The target was ribonuclease VapC from an unclassified Chloroflexota bacterium: MRYLLDTTLLLDYVHEHPGAIRLLGELFSEWHELYSCDVVVCEALSGGSAVERRALRTLLDALEYVAVDPAAARWAAESRRVAEDGRRRGLGDALIAGVAVGLGATVVSRDRPDFARQGVPVREY

The starting antibody Fv had heavy (H:) and light (L:) chains, each numbered sequentially: VH: QVQLVQSGAEVKKPGSSVKVSCKASGGSFNRYPISWVRQAPGQGLEYLGEVMPRRGKANYNKKFKGRVTITADKSTSTAYMELSSLRSEDTAVYYCARGLNPIFPRITNDNYWGQGTMVTVSS VL: DVVMTQSPLSLPVTLGQPASISCRSSQSLPFLRLSSALNWFQQRPGQSPRRLIYKASDRDSGVPDRFSGSGSGTDFTLKISRVEAEDVGVYYCMQNLEAPYTFGQGTKLEIK

Predicted complex (target, then binder):
């Protein structure tokens, strides 16, 4: 299967969250395609300690990388326009969802509602 | 079961190079660092470096800077360590190992070692 | 480089008795939030090394529960509650907080 790993999973892993450790270990041990994207890389490496960023960079080097392309960006723009709850969806979440749609990937995230409301498959932990 | 199988023993002259292979089987290769460690006869363990096969990115022990090259071939699931300008003190058993890098997930933290490759450097 | 110092370097033990091996690092080994980047390896005669303990205290899969690791900061200990014949070999601590990963000198465990 194809999985796009959201920022929350990667951060929870380096923070030693038991669910993140268990799920990422399962995904790494199986024949899956595991992706990150430019939005996830940017968010994951924006903060934390130097040790945490070094750990995250090492983990990201093990993943496939996909950049947001024009189709993903247009998809994200549409998702942000059709939100009906009176709140515009976050730019990052919309772009990540657009990348996942283009890949045919399931998003792996702690934040199921952020992605499920956009109509993309989500795997929580 | 992950298994690491190394190339056979080698006898080399000083000043030459050696390239040791480490073939992985029984699991995914591309996203796990492969490390190299050596052990001189009767001595302890010494880390040489590692490679991340997906990126081909290698990190080296500075002690060996300029003499060691660590690579991976994803198509054959094989890592390589090449040591140049060999000296008699490079005589050692060379091991490849998986699981020395601390960041990888708990299931992949299982530690696997090759059987070792004896490299003898003599005149 | 982080220097790892083990004691004792030679450890004769009677079968069934406990064993304890100390490891000291030249700097603290905190890894991420709650763990230490300290590992213990066993090398039986004629064999490749085998990891017993990672993160200072976590036992690897298939490692008997008579092996335990403890410690934090710069001081770490491997304990074997009851030594068995198959425990003969050399034990190494290793730090993997930062490259190059470095090993202690080794502790040779022998049965008296």
């Amino acid at each position: 299967m194809r999985y796009l790993l959201d920022t929350t999973l990667l951060l929870d892993y380096v923070h030693e969250h038991p669910g993140a450790i268990r799920l990422l270990g399962e995904l790494f041990s199986e024949w899956h395609e595991l992706y990150s994207c430019d939005v996830v890389v940017c968010e994951a490496l924006s903060g934390g300690s130097a040790v945490e960023r070094r750990a995250l960079r090492t983990l990201l080097d093990a993943l496939e990388y996909v950049a947001v392309d024009p189709a993903a960006a247009r998809w994200a723009a549409e998702s942000r326009r059709v939100a009906e709850d009176g709140r515009r969806r976050g730019l990052g979440d919309a772009l990540i969802a657009g990348v996942a749609v283009g890949l045919g990937a399931t998003v792996v995230s702690r934040d199921r509602p952020d992605f499920a409301r956009q109509g993309v498959p989500v795997r929580e932990y | 079961q992950v298994q690491l199988v190394q190339s056979g023993a080698e006898v080399k002259k000083p000043g030459s190079s050696v390239k040791v292979s480490c073939k992985a089987s029984g699991g995914s290769f591309n996203r796990y660092p492969i490390s190299w460690v050596r052990q001189a006869p009767g001595q302890g363990l010494e880390y040489l470096g590692e490679v991340m096969p997906r990126r081909g990115k290698a990190n080296y022990n500075k002690k060996f800077k300029g003499r060691v090259t660590i690579t991976a071939d994803k198509s054959t699931s094989t890592a390589y360590m090449e040591l140049s300008s060999l000296r008699s003190e490079d005589t050692a058993v060379y091991y490849c190992a998986r699981g020395l890098n601390p960041i990888f997930p708990r299931i992949t933290n299982d530690n696997y070692w090759g059987q070792g490759t004896m490299v003898t450097v003599s005149s | 480089d982080v220097v790892m110092t083990q004691s004792p370097l030679s450890l004769p033990v009677t079968l069934g008795q406990p064993a304890s091996i100390s490891c000291r690092s030249s700097q603290s080994l905190p890894f991420l939030r709650l763990s230490s980047a300290l590992n213990w390896f066993q090398q039986r005669p004629g064999q490749s090394p085998r990891r017993l303990i990672y993160k200072a205290s976590d036992r690897d899969s298939g490692v008997p529960d008579r092996f335990s690791g403890s410690g934090s900061g710069t001081d770490f200990t491997l304990k074997i509650s009851r030594v068995e014949a198959e425990d003969v070999g050399v034990y190494y601590c290793m730090q993997n907080l930062e490259a190059p990963y470095t090993f202690g000198q080794g502790t040779k465990l022998e049965i008296k």

All structures and effects on binding were computed predictions, not measurements.

Round 1 substituted R to H at position H:31, in CDR-H1. The arginine lay against target F28, L34 and A62 and hydrogen-bonded to the backbone of F28, E30 and H32 (target residues carry no prefix). The modelled interface deteriorated. Histidine bonded to the H32 and A62 backbone but not to F28 or E30, and H:R54 lost its own bond to A62. The rigid ring probably fitted these backbone groups less well.

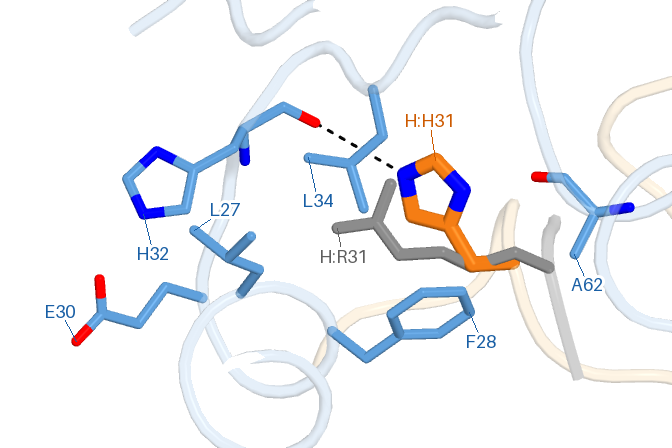
R to H at H:31 near target F28, E30, H32 and A62, with the old side chain gray, the new one orange and target residues blue. Here and below, any dashes link polar atoms that lie close in one sampled model; some don't hold up in repeat predictions, and the text doesn't count them.

Round 2 tried L to Y at position L:32, a CDR-L1 residue resting on V14 and E52. This was predicted to impair binding. Tyrosine kept those contacts and reached A55, but neighbouring L:R33 left H15, suggesting that the larger ring disturbed the loop.

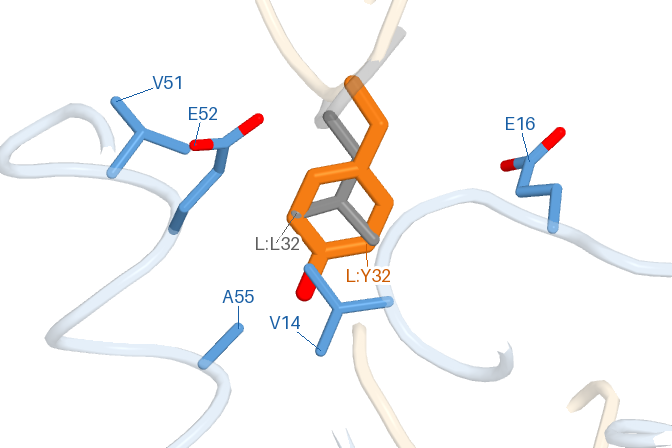
L to Y at L:32 near target V14, E52 and A55.

Round 3 combined I to R at position H:107, in CDR-H3, with R to H at position L:33. The old residues touched G25 and H15, respectively. The modelled interface deteriorated sharply. L:H33 contacted H15 and E16 and bonded to the H15 backbone, whereas H:R107 found no stable partner. Placing a charge beside a largely nonpolar helix face was a plausible cause, although neither substitution was tested alone.

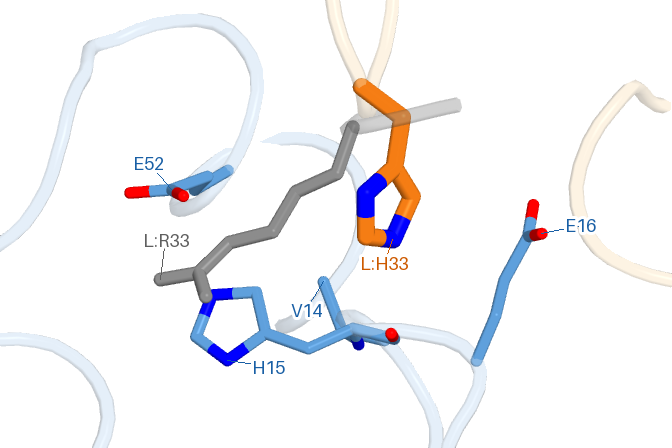
R to H at L:33 near target H15 and E16.

Round 4 introduced M to D at position H:52, where the CDR-H2 methionine lay against D61 and A62. The substitution was predicted to impair binding. Aspartate only grazed these residues, probably because it was shorter and its charge was repelled by D61.

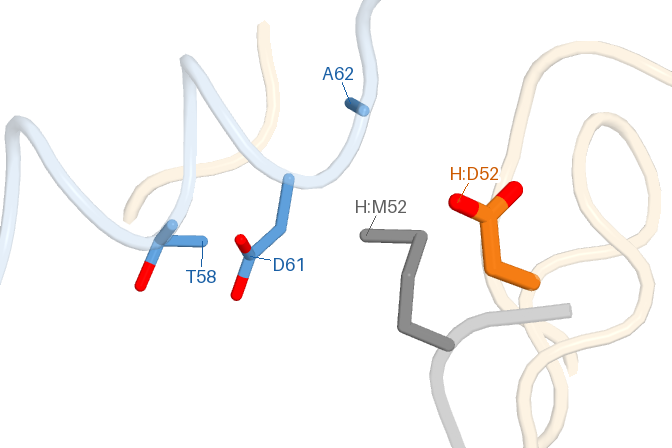
M to D at H:52 near target T58, D61 and A62.

Round 5 paired S to N at position H:28 with R to Q at position L:33. The serine scarcely reached W31, and the arginine contacted H15. The modelled interface improved, and this design replaced the start as the incumbent. H:N28 settled against W31, L:Q33 touched H15 and E16, and H:R106 gained a salt bridge to E16. H:I107 also reached L24, although H:I103 lost its packing against Y13. Fuller coverage of W31 or the new arrangement around E16 may have helped, but their contributions could not be separated.

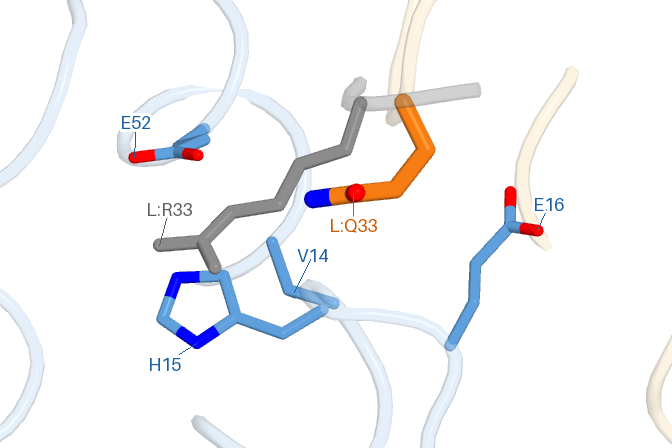
R to Q at L:33 near target H15 and E16.

Round 6 substituted R to N at position H:31 and R to A at position H:54. H:R31 bonded to the F28, E30 and H32 backbone, while H:R54 bonded to the A62 backbone and formed a salt bridge with E64. Predicted binding was essentially unchanged, and the incumbent stayed. H:N31 still touched F28 and L34 and took over the bond to A62, H:A54 contacted L63 and E64, and H:K74 paired with E64. These replacements may have offset the loss of the arginines.

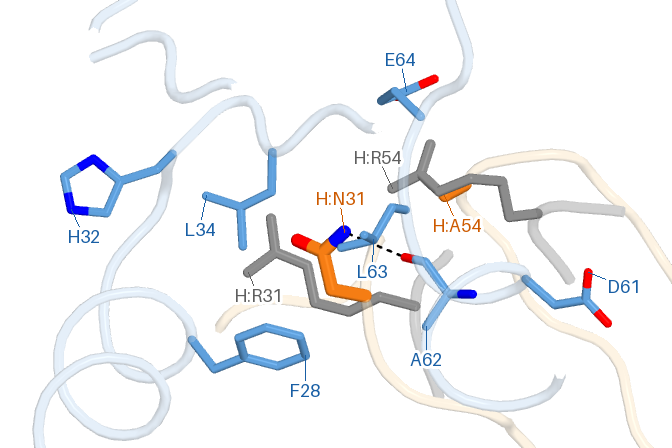
R to N at H:31 and R to A at H:54 near target F28, L34, A62 and E64.

Round 7 combined M to F at position H:52 with the reversion Q to R at position L:33. Methionine had contacted D61 and A62, and glutamine H15 and E16. Together they were predicted to impair binding severely. Phenylalanine exchanged A62 for T58, H:R54 and H:R55 lost their bonds to the A62 and L63 backbone, and L:R33 retained only E16. The ring may have displaced CDR-H2, though the reversion could also have contributed.

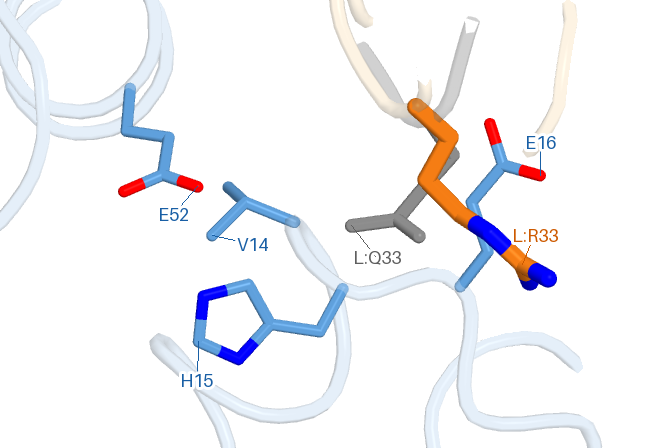
Q to R at L:33 near target H15 and E16.

Round 8 tested Y to H at position H:32 with L to T at position L:32. The tyrosine lay against F28 and bonded to its backbone; the leucine covered V14, V51, E52 and A55. A large deterioration of the modelled interface followed. Histidine kept the F28 contact without the hydrogen bond, and threonine left the leucine's patch, merely brushing E16. Both smaller, more polar residues probably filled their sites less well.

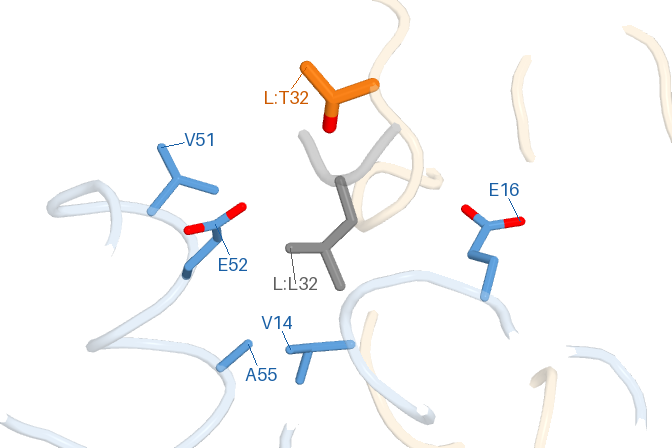
L to T at L:32 near target V14, E16, V51 and A55.

Round 9 made the substitutions F to L at position H:104 and K to R at position L:55. The phenylalanine sat among F28, T58 and A62, and the CDR-L2 lysine paired with E16. The modelled interface deteriorated. Arginine preserved the salt bridge, but leucine made only glancing contacts, so loss of the aromatic ring was the likelier, though unproven, cause.

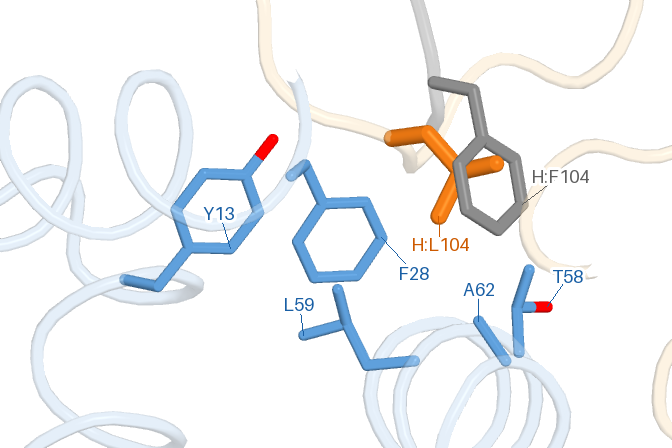
F to L at H:104 near target F28, T58 and A62.

Round 10 repeated R to H at position H:31 on the current incumbent, whose arginine still engaged the F28, E30 and H32 backbone. Again it was predicted to impair binding. Histidine bonded to F28 and H32 but missed E30, and H:Y32 lost its bond to F28, consistent with an awkward fit for the ring.

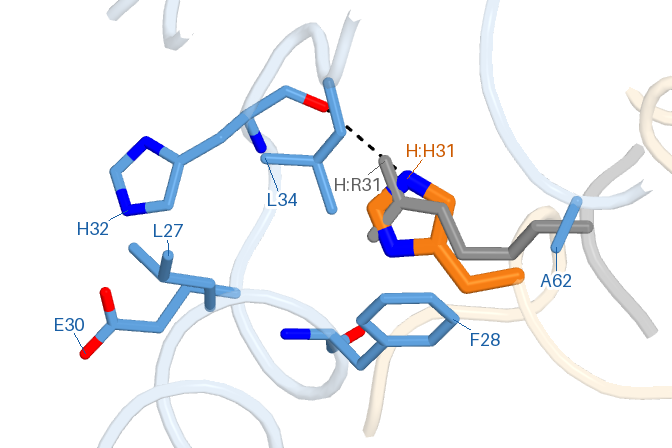
R to H at H:31 near target F28, E30, H32 and L34.

Round 11 joined N to I at position H:28 with R to K at position H:54. Asparagine had touched W31, and arginine A62, L63 and E64. The modelled interface was about as good as before, and the incumbent was retained. Isoleucine spread across S29, E30 and W31, while lysine kept the E64 salt bridge without the A62 hydrogen bond. H:R106 also lost E16, so gains and losses may have cancelled.

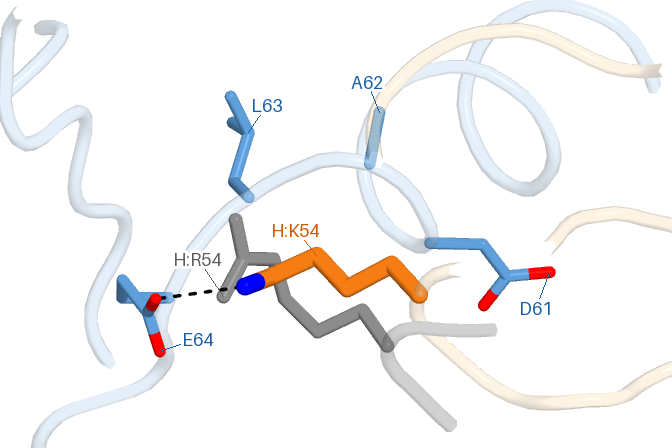
R to K at H:54 near target A62, L63 and E64.

Round 12 introduced G to V at position H:27 and F to H at position L:31. Glycine was at the margin of W31, and phenylalanine rested on V51. The pair was predicted to impair binding greatly. Valine remained marginal, histidine made no lasting contact, and H:R106 lost its salt bridge to E16. Removing nonpolar cover from V51 was one plausible cause, and backbone strain from replacing glycine another.

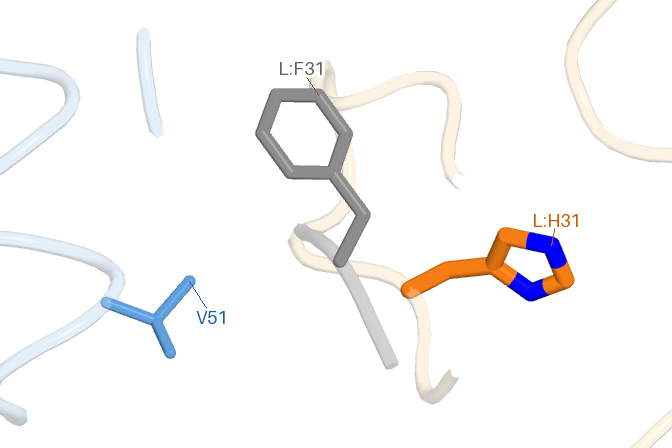
F to H at L:31 near target V51.

Round 13 substituted I to V at position H:103, which contacted A55 and T58 and hydrogen-bonded through its backbone to Y13. This was predicted to improve binding, and the variant became the incumbent. Valine kept those interactions and also lay against Y13. The smaller branched side chain may have seated more easily, although the modest contact changes did not fully explain the gain.

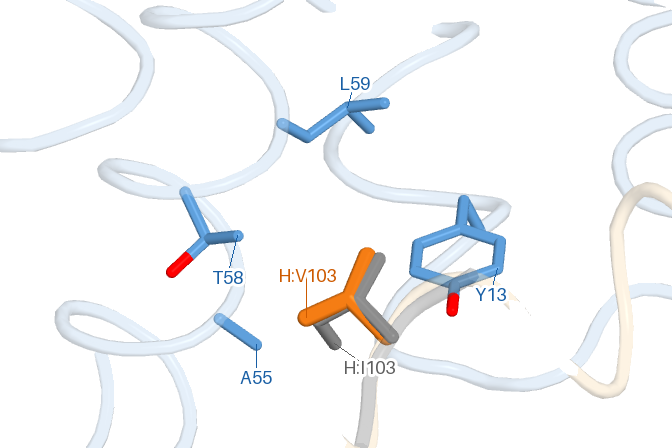
I to V at H:103 near target Y13, A55 and T58.

Round 14 combined N to R at position H:30, which had no stable target contact, with M to F at position H:52, which touched D61 and A62. The modelled interface deteriorated markedly. Arginine hardly reached E64, and phenylalanine again exchanged A62 for T58. H:R54 moved its backbone bonding from A62 to D61 and L63, and H:R55 lost its bond to L60. The resemblance to round 7 pointed to crowding by the ring, which was never tested alone.

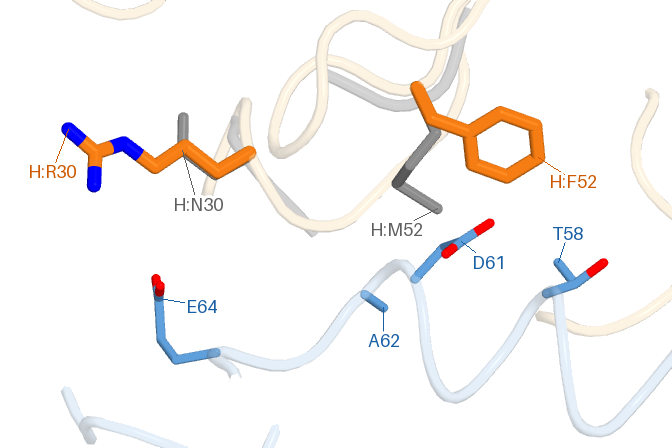
M to F at H:52 and N to R at H:30 near target T58, D61, A62 and E64.

The best design was the round 13 incumbent, carrying H:N28, H:V103 and L:Q33. Its interface was modelled with confidence, and it was predicted to bind far better than the start: VH: QVQLVQSGAEVKKPGSSVKVSCKASGGNFNRYPISWVRQAPGQGLEYLGEVMPRRGKANYNKKFKGRVTITADKSTSTAYMELSSLRSEDTAVYYCARGLNPVFPRITNDNYWGQGTMVTVSS VL: DVVMTQSPLSLPVTLGQPASISCRSSQSLPFLQLSSALNWFQQRPGQSPRRLIYKASDRDSGVPDRFSGSGSGTDFTLKISRVEAEDVGVYYCMQNLEAPYTFGQGTKLEIK

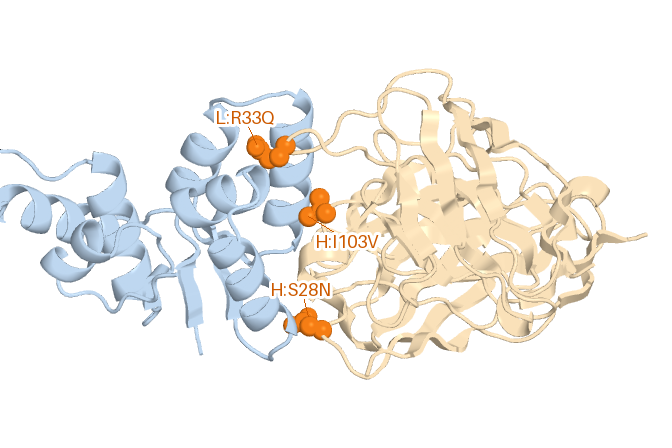
The final complex, with the target pale blue, the binder pale orange and side chains that differ from the start as orange spheres.

Overall, the predictions favored a nonpolar centre with polar edges. At the centre, a small branched residue at H:103 and an aromatic one at H:104 covered target Y13, F28, A55, T58 and A62. They were flanked by H:I107 and H:Y32 at F28, flexible H:M52 at D61 and A62, and L:F31 and L:L32 around V51 and V14. At the edges, H:R31 bonded to exposed target backbone, while basic residues met acidic ones: H:R54 with E64, H:R55 and H:K57 with D61, and H:R106 and L:K55 with E16. Neutral amides at H:28 and L:33 were favored as a pair, and H:54 tolerated alanine or lysine alongside other changes.

The predictions disfavored histidine at H:31, aspartate at H:52 and tyrosine at L:32. On the weaker evidence of paired substitutions, they also argued against phenylalanine at H:52, arginine at H:107, and smaller or more polar residues at H:32, H:104, L:31 and L:32.